Q: The target is bacterial shikimate kinase.

Target sequence: MAKQNIILTGFMGTGKTTVGKLLAAHLGYDFVDTDHLIEVRSGQSIPEIFREKGEAAFREMEAALACELAEKKALVISTGGRMMLDPANAKALGRTGTVFCLMATPEEILERVSRDTHIRPLLEAPDPIERIVGLMRQREEGYGRFPRLMTSGKTPAQVMADLLRMLSSEKA

Starting minibinder: QFPGFGDLSGQAEAFAQLEKEGSDPEAFFAAFLEMARVIKDEKELEYVLDLYESAFDRMEQKEEELRER

The two are predicted to dock like this:
């Protein structure tokens, strides 16, 4: 079966949503953000789901959605950072879609999400930032099974152009 | 200080409350760092990282929606 969907995964702050929307518009595909869709369908934010139903319930919602979206066509799917680290989800979405992981260094991600130009002194402190960076680097190893694209120094349009080149190389 | 850091629902409650209050991204990051400073268990820290990531993604989504309107 020809691949009919494109999956963008990776950490927060790597531009998955912005790039995903551009890519979908360019291809004439629909765009889906899995975390957003879960929140819309449940009527709750993800922290509210964790609080009221627990993490396991949220992971079940992710798994159900992976199976559902795998059967659809012409989608660009942006996933939460952990969704594709689950082998069952990766198998389901990877069966009908091509997966790419958008990357930036943990230090860059933390600078982007903090929105604080004074983050560099915090990045030099040993704890807790060092532990957070360590967890992010371990998660990067889990992303290693997917084609990865560094986003550093690139505009969303440049990242999209790179994705299009990678898709042409796949020739699936 | 945030209540109930030894309880995963208390960590989720803190982020949910910040979102309800319309807190800015700096407040979310500060809450994340405070939780990370007191949490010793690596799996518990990973749970908090996941919560923070989802909260940040929602803030970006709302900002993007406002900009598009």
């Amino acid at each position: 079966m020809a691949k009919q969907n494109i999956i963008l995964t990776g950490f927060m702050g790597t531009g998955k949503t912005t790039v995903g929307k551009l890519l979908a518009a360019h291809l004439g595909y629909d765009f889906v953000d899995t975390d957003h869709l879960i929140e819309v369908r449940s009527g709750q934010s993800i922290p509210e789901i964790f609080r009221e139903k627990g993490e396991a319930a949220f992971r079940e919602m992710e798994a159900a959605l992976a199976c559902e979206l795998a059967e659809k066509k012409a989608l660009v799917i942006s996933t939460g950072g952990r969704m594709m680290l689950d082998p069952a989800n990766a198998k389901a979405l990877g069966r009908t879609g091509t997966v790419f992981c958008l990357m930036a260094t943990p230090e860059e991600i933390l600078e982007r999400v903090s929105r604080d130009t004074h983050i560099r002194p915090l990045l030099e402190a040993p704890d807790p930032i060092e532990r957070i960076v360590g967890l992010m680097r371990q998660r990067e190893e889990g992303y290693g099974r997917f084609p990865r694209l560094m986003t550093s120094g690139k505009t969303p349009a440049q990242v999209m152009a790179d994705l299009l080149r990678m898709l042409s190389s796949e020739k699936a | 200080q945030f209540p109930g850091f030894g309880d995963l629902s208390g960590q989720a409650e803190a982020f949910a409350q910040l979102e309800k209050e319309g807190s800015d991204p700096e407040a979310f990051f500060a809450a994340f760092l405070e939780m990370a400073r007191v949490i010793k268990d690596e799996k518990e820290l990973e749970y908090v990282l996941d919560l923070y990531e989802s909260a940040f993604d929602r803030m970006e989504q709302k900002e993007e929606e406002l900009r598009e309107r």

A: All structures and outcomes here are computed, not measured.

Q: Does a variant with tyrosine in place of the binder's Glu19, tryptophan in place of Asp50 and lysine in place of Glu53 bind better or worse than the start?

A: Far worse, by prediction, and no reliable pose emerges. Glu19 only grazes the target, but Asp50 pairs with target Arg59, Arg82 and Arg139, and Glu53 with Arg139. Losing both acids beside these arginines probably hurts, though no substitution is isolated.

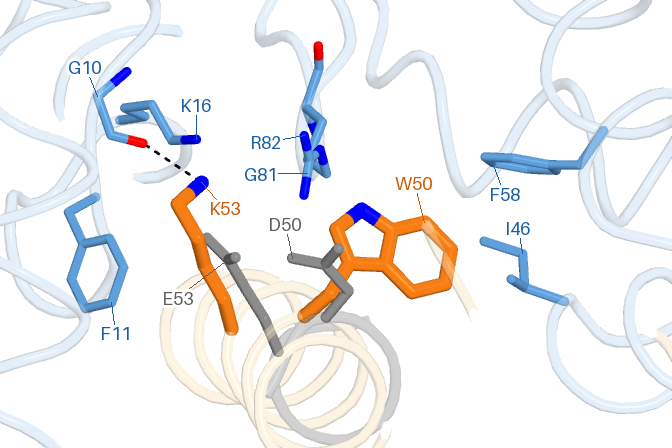
Tryptophan at 50 and lysine at 53 near target Phe11, Lys16 and Arg82, with old side chains gray, new ones orange and target residues blue. Here and below, any dashes link polar atoms that lie close in one sampled model; the text counts only contacts that most of the models share.

Q: Is alanine in place of Glu19 a downgrade?

A: No, a predicted lateral move. Either residue merely brushes target Ser45, suggesting this acid contributes little. The start remains the current lead.

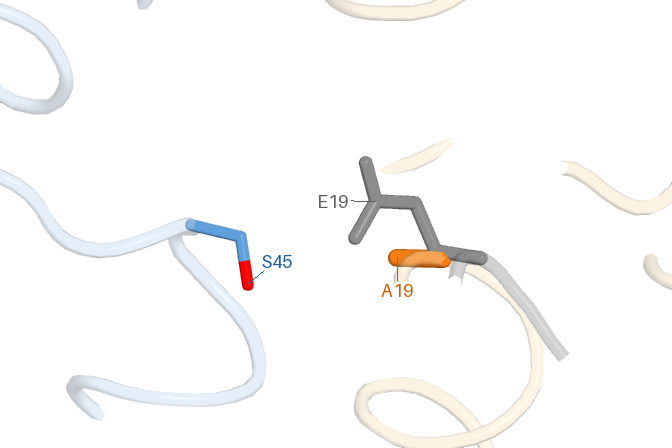
Alanine in place of Glu19, with target Ser45.

Q: Does phenylalanine in place of Leu49, in helix 3, help, hurt or do neither?

A: It helps predicted binding and becomes the current lead. Leucine packs only against target Leu135, while the ring also reaches Phe11, Met12, Met136 and Arg139. It apparently fills a largely hydrophobic pocket more completely.

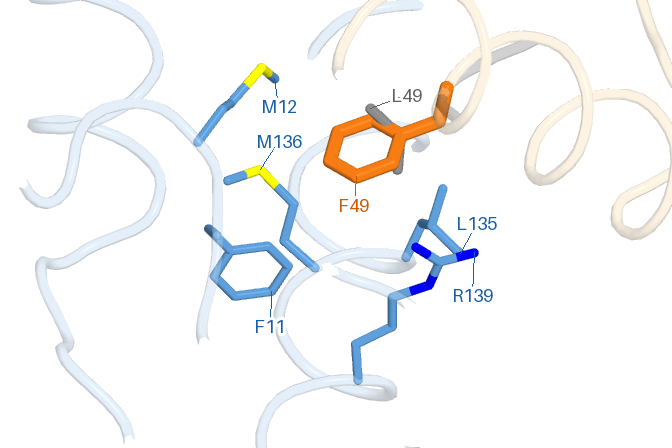
Phenylalanine in place of Leu49, with target Phe11, Met12, Leu135, Met136 and Arg139.

Q: Is binding better or worse with histidine in place of Glu42 and alanine in place of Ser54?

A: Better in the model, so both join the current lead. Position 42 trades a salt bridge with target Arg131 for packing on Leu135 and a hydrogen bond to Gln138. Alanine keeps serine's contact with target Ile46 and may suit that nonpolar neighbor better. Either could be responsible.

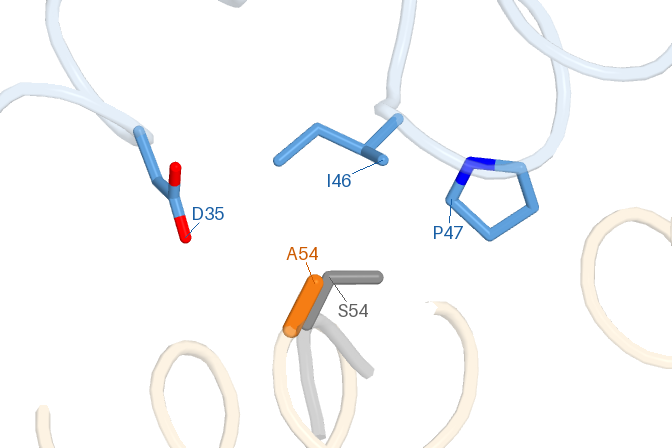
Alanine in place of Ser54, with target Asp35, Ile46 and Pro47.

Q: Would glycine in place of Ala12, methionine in place of Ala16 and leucine in place of Phe32 be a downgrade?

A: Yes, a large predicted one. In helix 1, glycine gives up alanine's packing on target Phe50 and Arg51 and may loosen the helix, although methionine adds an Arg51 contact. In helix 2, leucine still meets target Ile132, with less bulk. The blame cannot be divided.

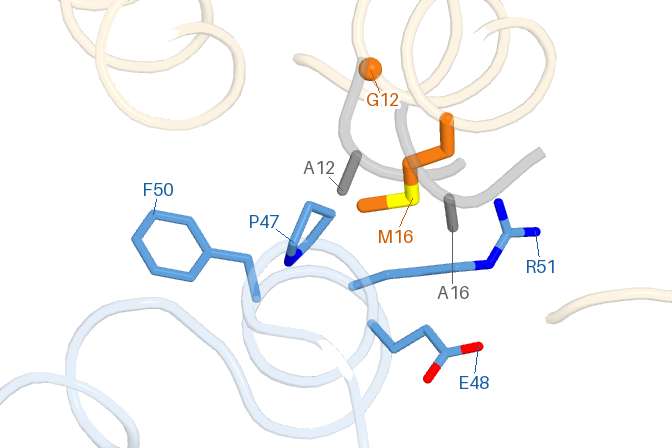
Glycine at 12 and methionine at 16, with target Pro47, Phe50 and Arg51.

Q: How do you rate valine in place of Ala36 with phenylalanine in place of Tyr52?

A: The pair hurts predicted binding. Valine retains the contacts with target Pro128, Arg131 and Ile132, and phenylalanine those with Met12 and Val113. Binder Leu33 and His42 lose some packing, but the contacts offer no clear explanation.

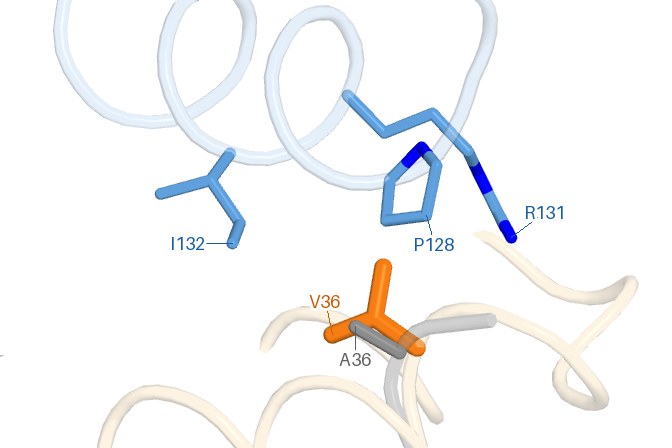
Valine in place of Ala36, with target Pro128, Arg131 and Ile132.

Q: Does tyrosine in place of Phe56 bind better or worse than the current lead?

A: Neither; the prediction is about the same. The ring stays against target Met12 and Val113, and its hydroxyl adds a hydrogen bond to Arg115, with no evident benefit. It is not adopted here.

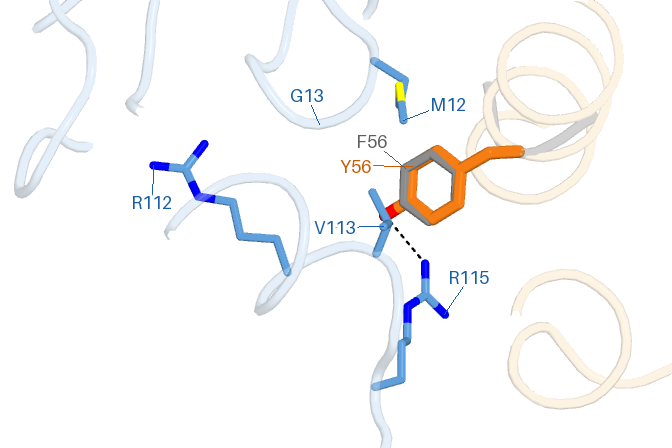
Tyrosine in place of Phe56, with target Met12, Val113 and Arg115.

Q: Should threonine in place of Pro25, valine in place of Ala36 and glutamate in place of Asp57 count as a downgrade?

A: No, the model calls it a lateral move, and the current lead stays. Threonine and valine largely preserve the old contacts. Glutamate reaches target Met12 and pairs with Lys16, but still sits near the like-charged Asp35.

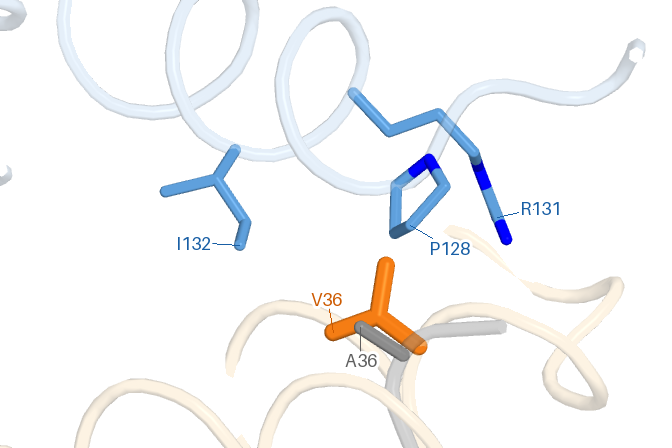
Valine in place of Ala36, beside target Pro128, Arg131 and Ile132.

Q: What is the verdict on glycine in place of Ala12, aspartate in place of Glu46 and glutamate in place of Ala54?

A: They hurt predicted binding badly. Glycine again loses target Phe50 and Arg51, while aspartate keeps the bridge to Arg82 and adds Arg139. Glutamate gains a bridge to target Arg59 but brings its charge near Asp35 and Glu62. That repulsion and the glycine are both plausible causes.

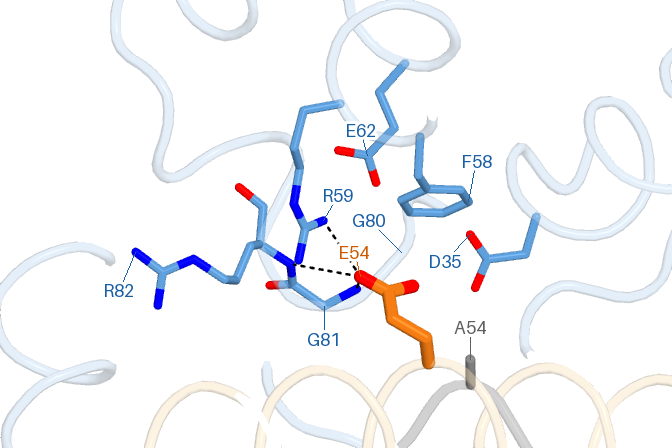
Glutamate in place of Ala54, with target Asp35, Arg59 and Glu62.

Q: Does binding rise or fall with arginine in place of Leu8, glutamine in place of Glu19 and tyrosine in place of Phe56?

A: It is predicted to rise, and all three enter the current lead. Leu8 has no stable target contact, whereas arginine pairs with Glu55. Glutamine keeps a hydrogen bond to target Ser45 and adds packing on Pro47, and tyrosine bonds to Arg115. Since tyrosine alone is neutral, the helix 1 substitutions may matter more.

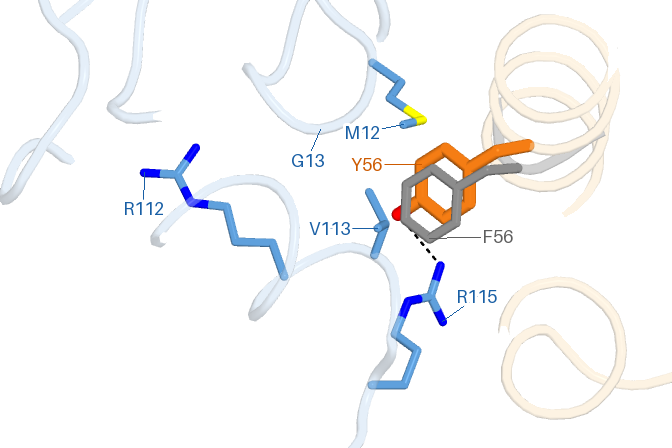
Tyrosine in place of Phe56, beside target Met12, Val113 and Arg115.

Q: Is glycine in place of Glu26 with phenylalanine in place of Tyr52 a step down?

A: No, a step sideways in the predictions, so neither is kept. Position 26 only skims target Ser114 and Arg115 either way, and the ring at 52 still packs on Met12 and Val113.

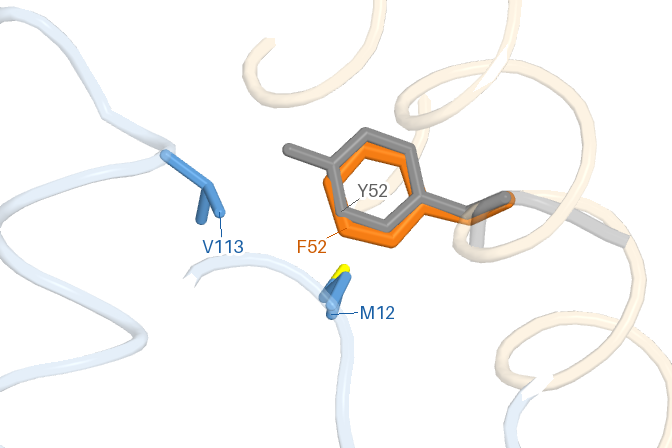
Phenylalanine in place of Tyr52, with target Met12 and Val113.

Q: Do valine in place of Phe29 and arginine in place of Glu65 help or hurt?

A: They hurt, according to the model. Phe29 spans target Val113, Ser114 and Ile119, while valine reaches only Ile119. Binder Tyr56 and Gln19 also lose hydrogen bonds. Position 65 hardly meets the target, so the missing ring is the likelier cause.

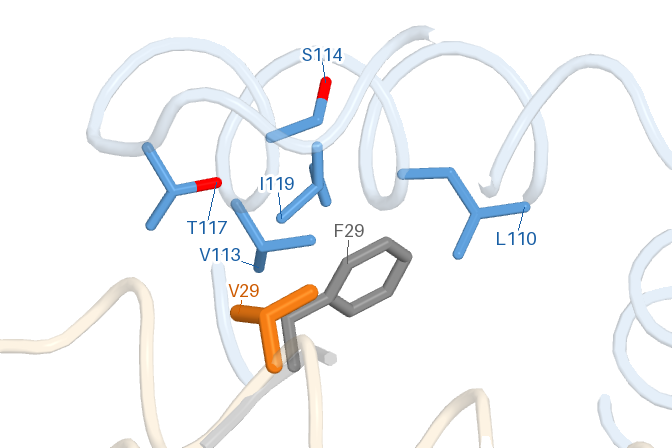
Valine in place of Phe29, with target Val113, Ser114 and Ile119.

Q: Is serine in place of Glu13 better or worse?

A: Neither; expected binding is about the same, and the current lead stays. Serine gives up the salt bridge and packing with target Arg51, so that pairing seems dispensable.

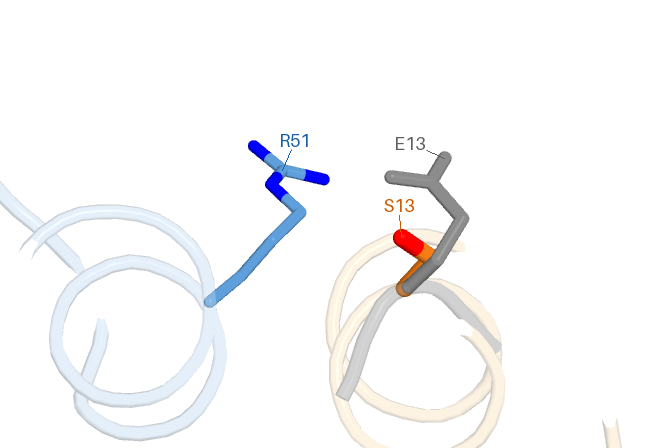
Serine in place of Glu13, with target Arg51.

Q: Is phenylalanine in place of Tyr52, on its own, a downgrade?

A: No, another predicted lateral move, and it is not kept. Both rings pack on target Met12 and Val113, which suggests the hydroxyl is unnecessary.

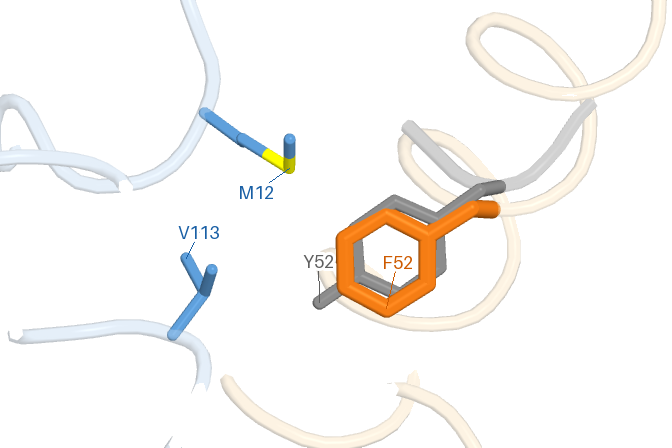
Phenylalanine in place of Tyr52, beside target Met12 and Val113.

Q: How would you rate phenylalanine in place of Ser9, valine in place of Ala36 and valine in place of Met59?

A: Neutral in the model, so the current lead is unchanged. Phenylalanine gains contact with target Arg51, Val36 packs much as alanine does, and position 59 stays out of steady contact. Small packing losses at binder His42 and Asp57 may offset any gain.

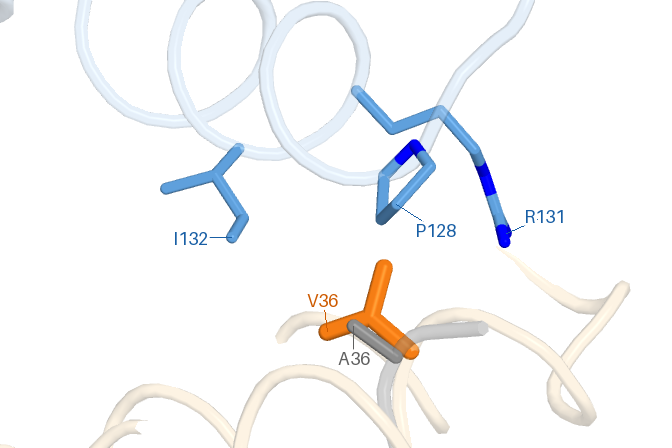
Valine in place of Ala36, near target Pro128, Arg131 and Ile132.

Q: Does valine in place of Phe32 bind better or worse?

A: Far worse, by prediction. Valine still touches target Ile132, and binder Tyr56 loses its bond to Arg115, which hardly explains so large a drop. The ring may fill space or brace the binder's helices; the variant containing leucine here also fares badly.

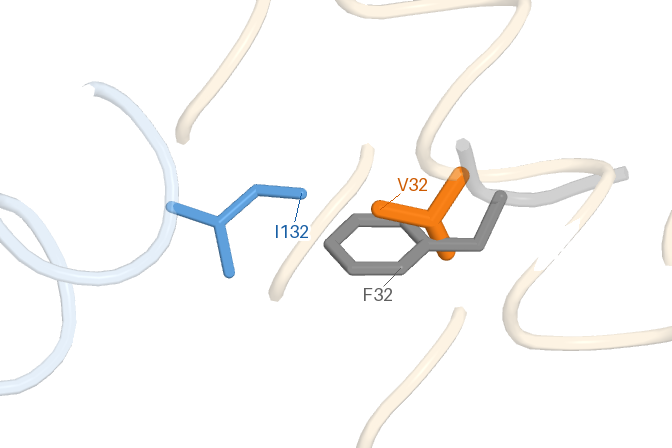
Valine in place of Phe32, with target Ile132.

Q: Which design is best overall?

A: The current lead, carrying Arg8, Gln19, His42, Phe49, Ala54 and Tyr56. It has a confidently modelled interface and is predicted to bind far better than the start.

Final sequence: QFPGFGDRSGQAEAFAQLQKEGSDPEAFFAAFLEMARVIKDHKELEYVFDLYEAAYDRMEQKEEELRER

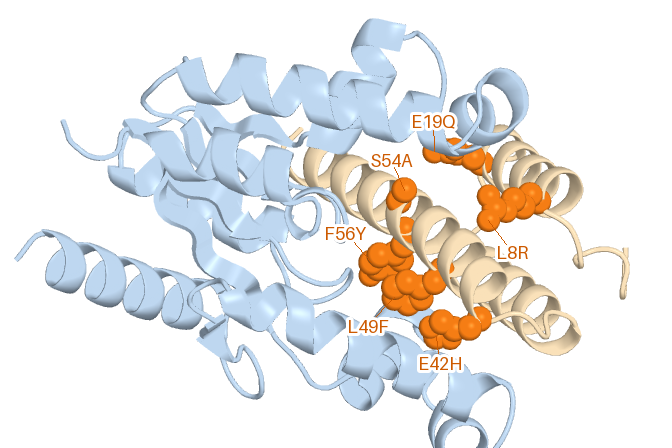
The final complex, with the target pale blue, the binder pale orange and side chains that differ from the start as orange spheres.

Q: What does this target want from a binder?

A: The predictions favor aromatic rings on its hydrophobic patches: binder Phe49 against target Phe11, Met12, Leu135 and Met136, Phe32 against Ile132, and probably Phe29 against Val113 and Ile119. Binder positions 52 and 56 accept phenylalanine or tyrosine.

Judging from combined substitutions, they also favor an acid at binder position 50 facing the target's arginine cluster, Glu53 beside target Met12, and alanine at binder positions 12 and 54. Binder Arg8, Gln19 and His42 belong to improved variants, though none is assessed alone.

They argue against shrinking Phe32 or Phe29 and, more tentatively, against glycine at 12, an acid at 54, and replacing the acids at 50 and 53 with bulk or positive charge. An extra polar contact is no guarantee of a gain: alone, neither adding Tyr56's hydrogen bond nor removing Glu13's salt bridge shifts predicted binding much.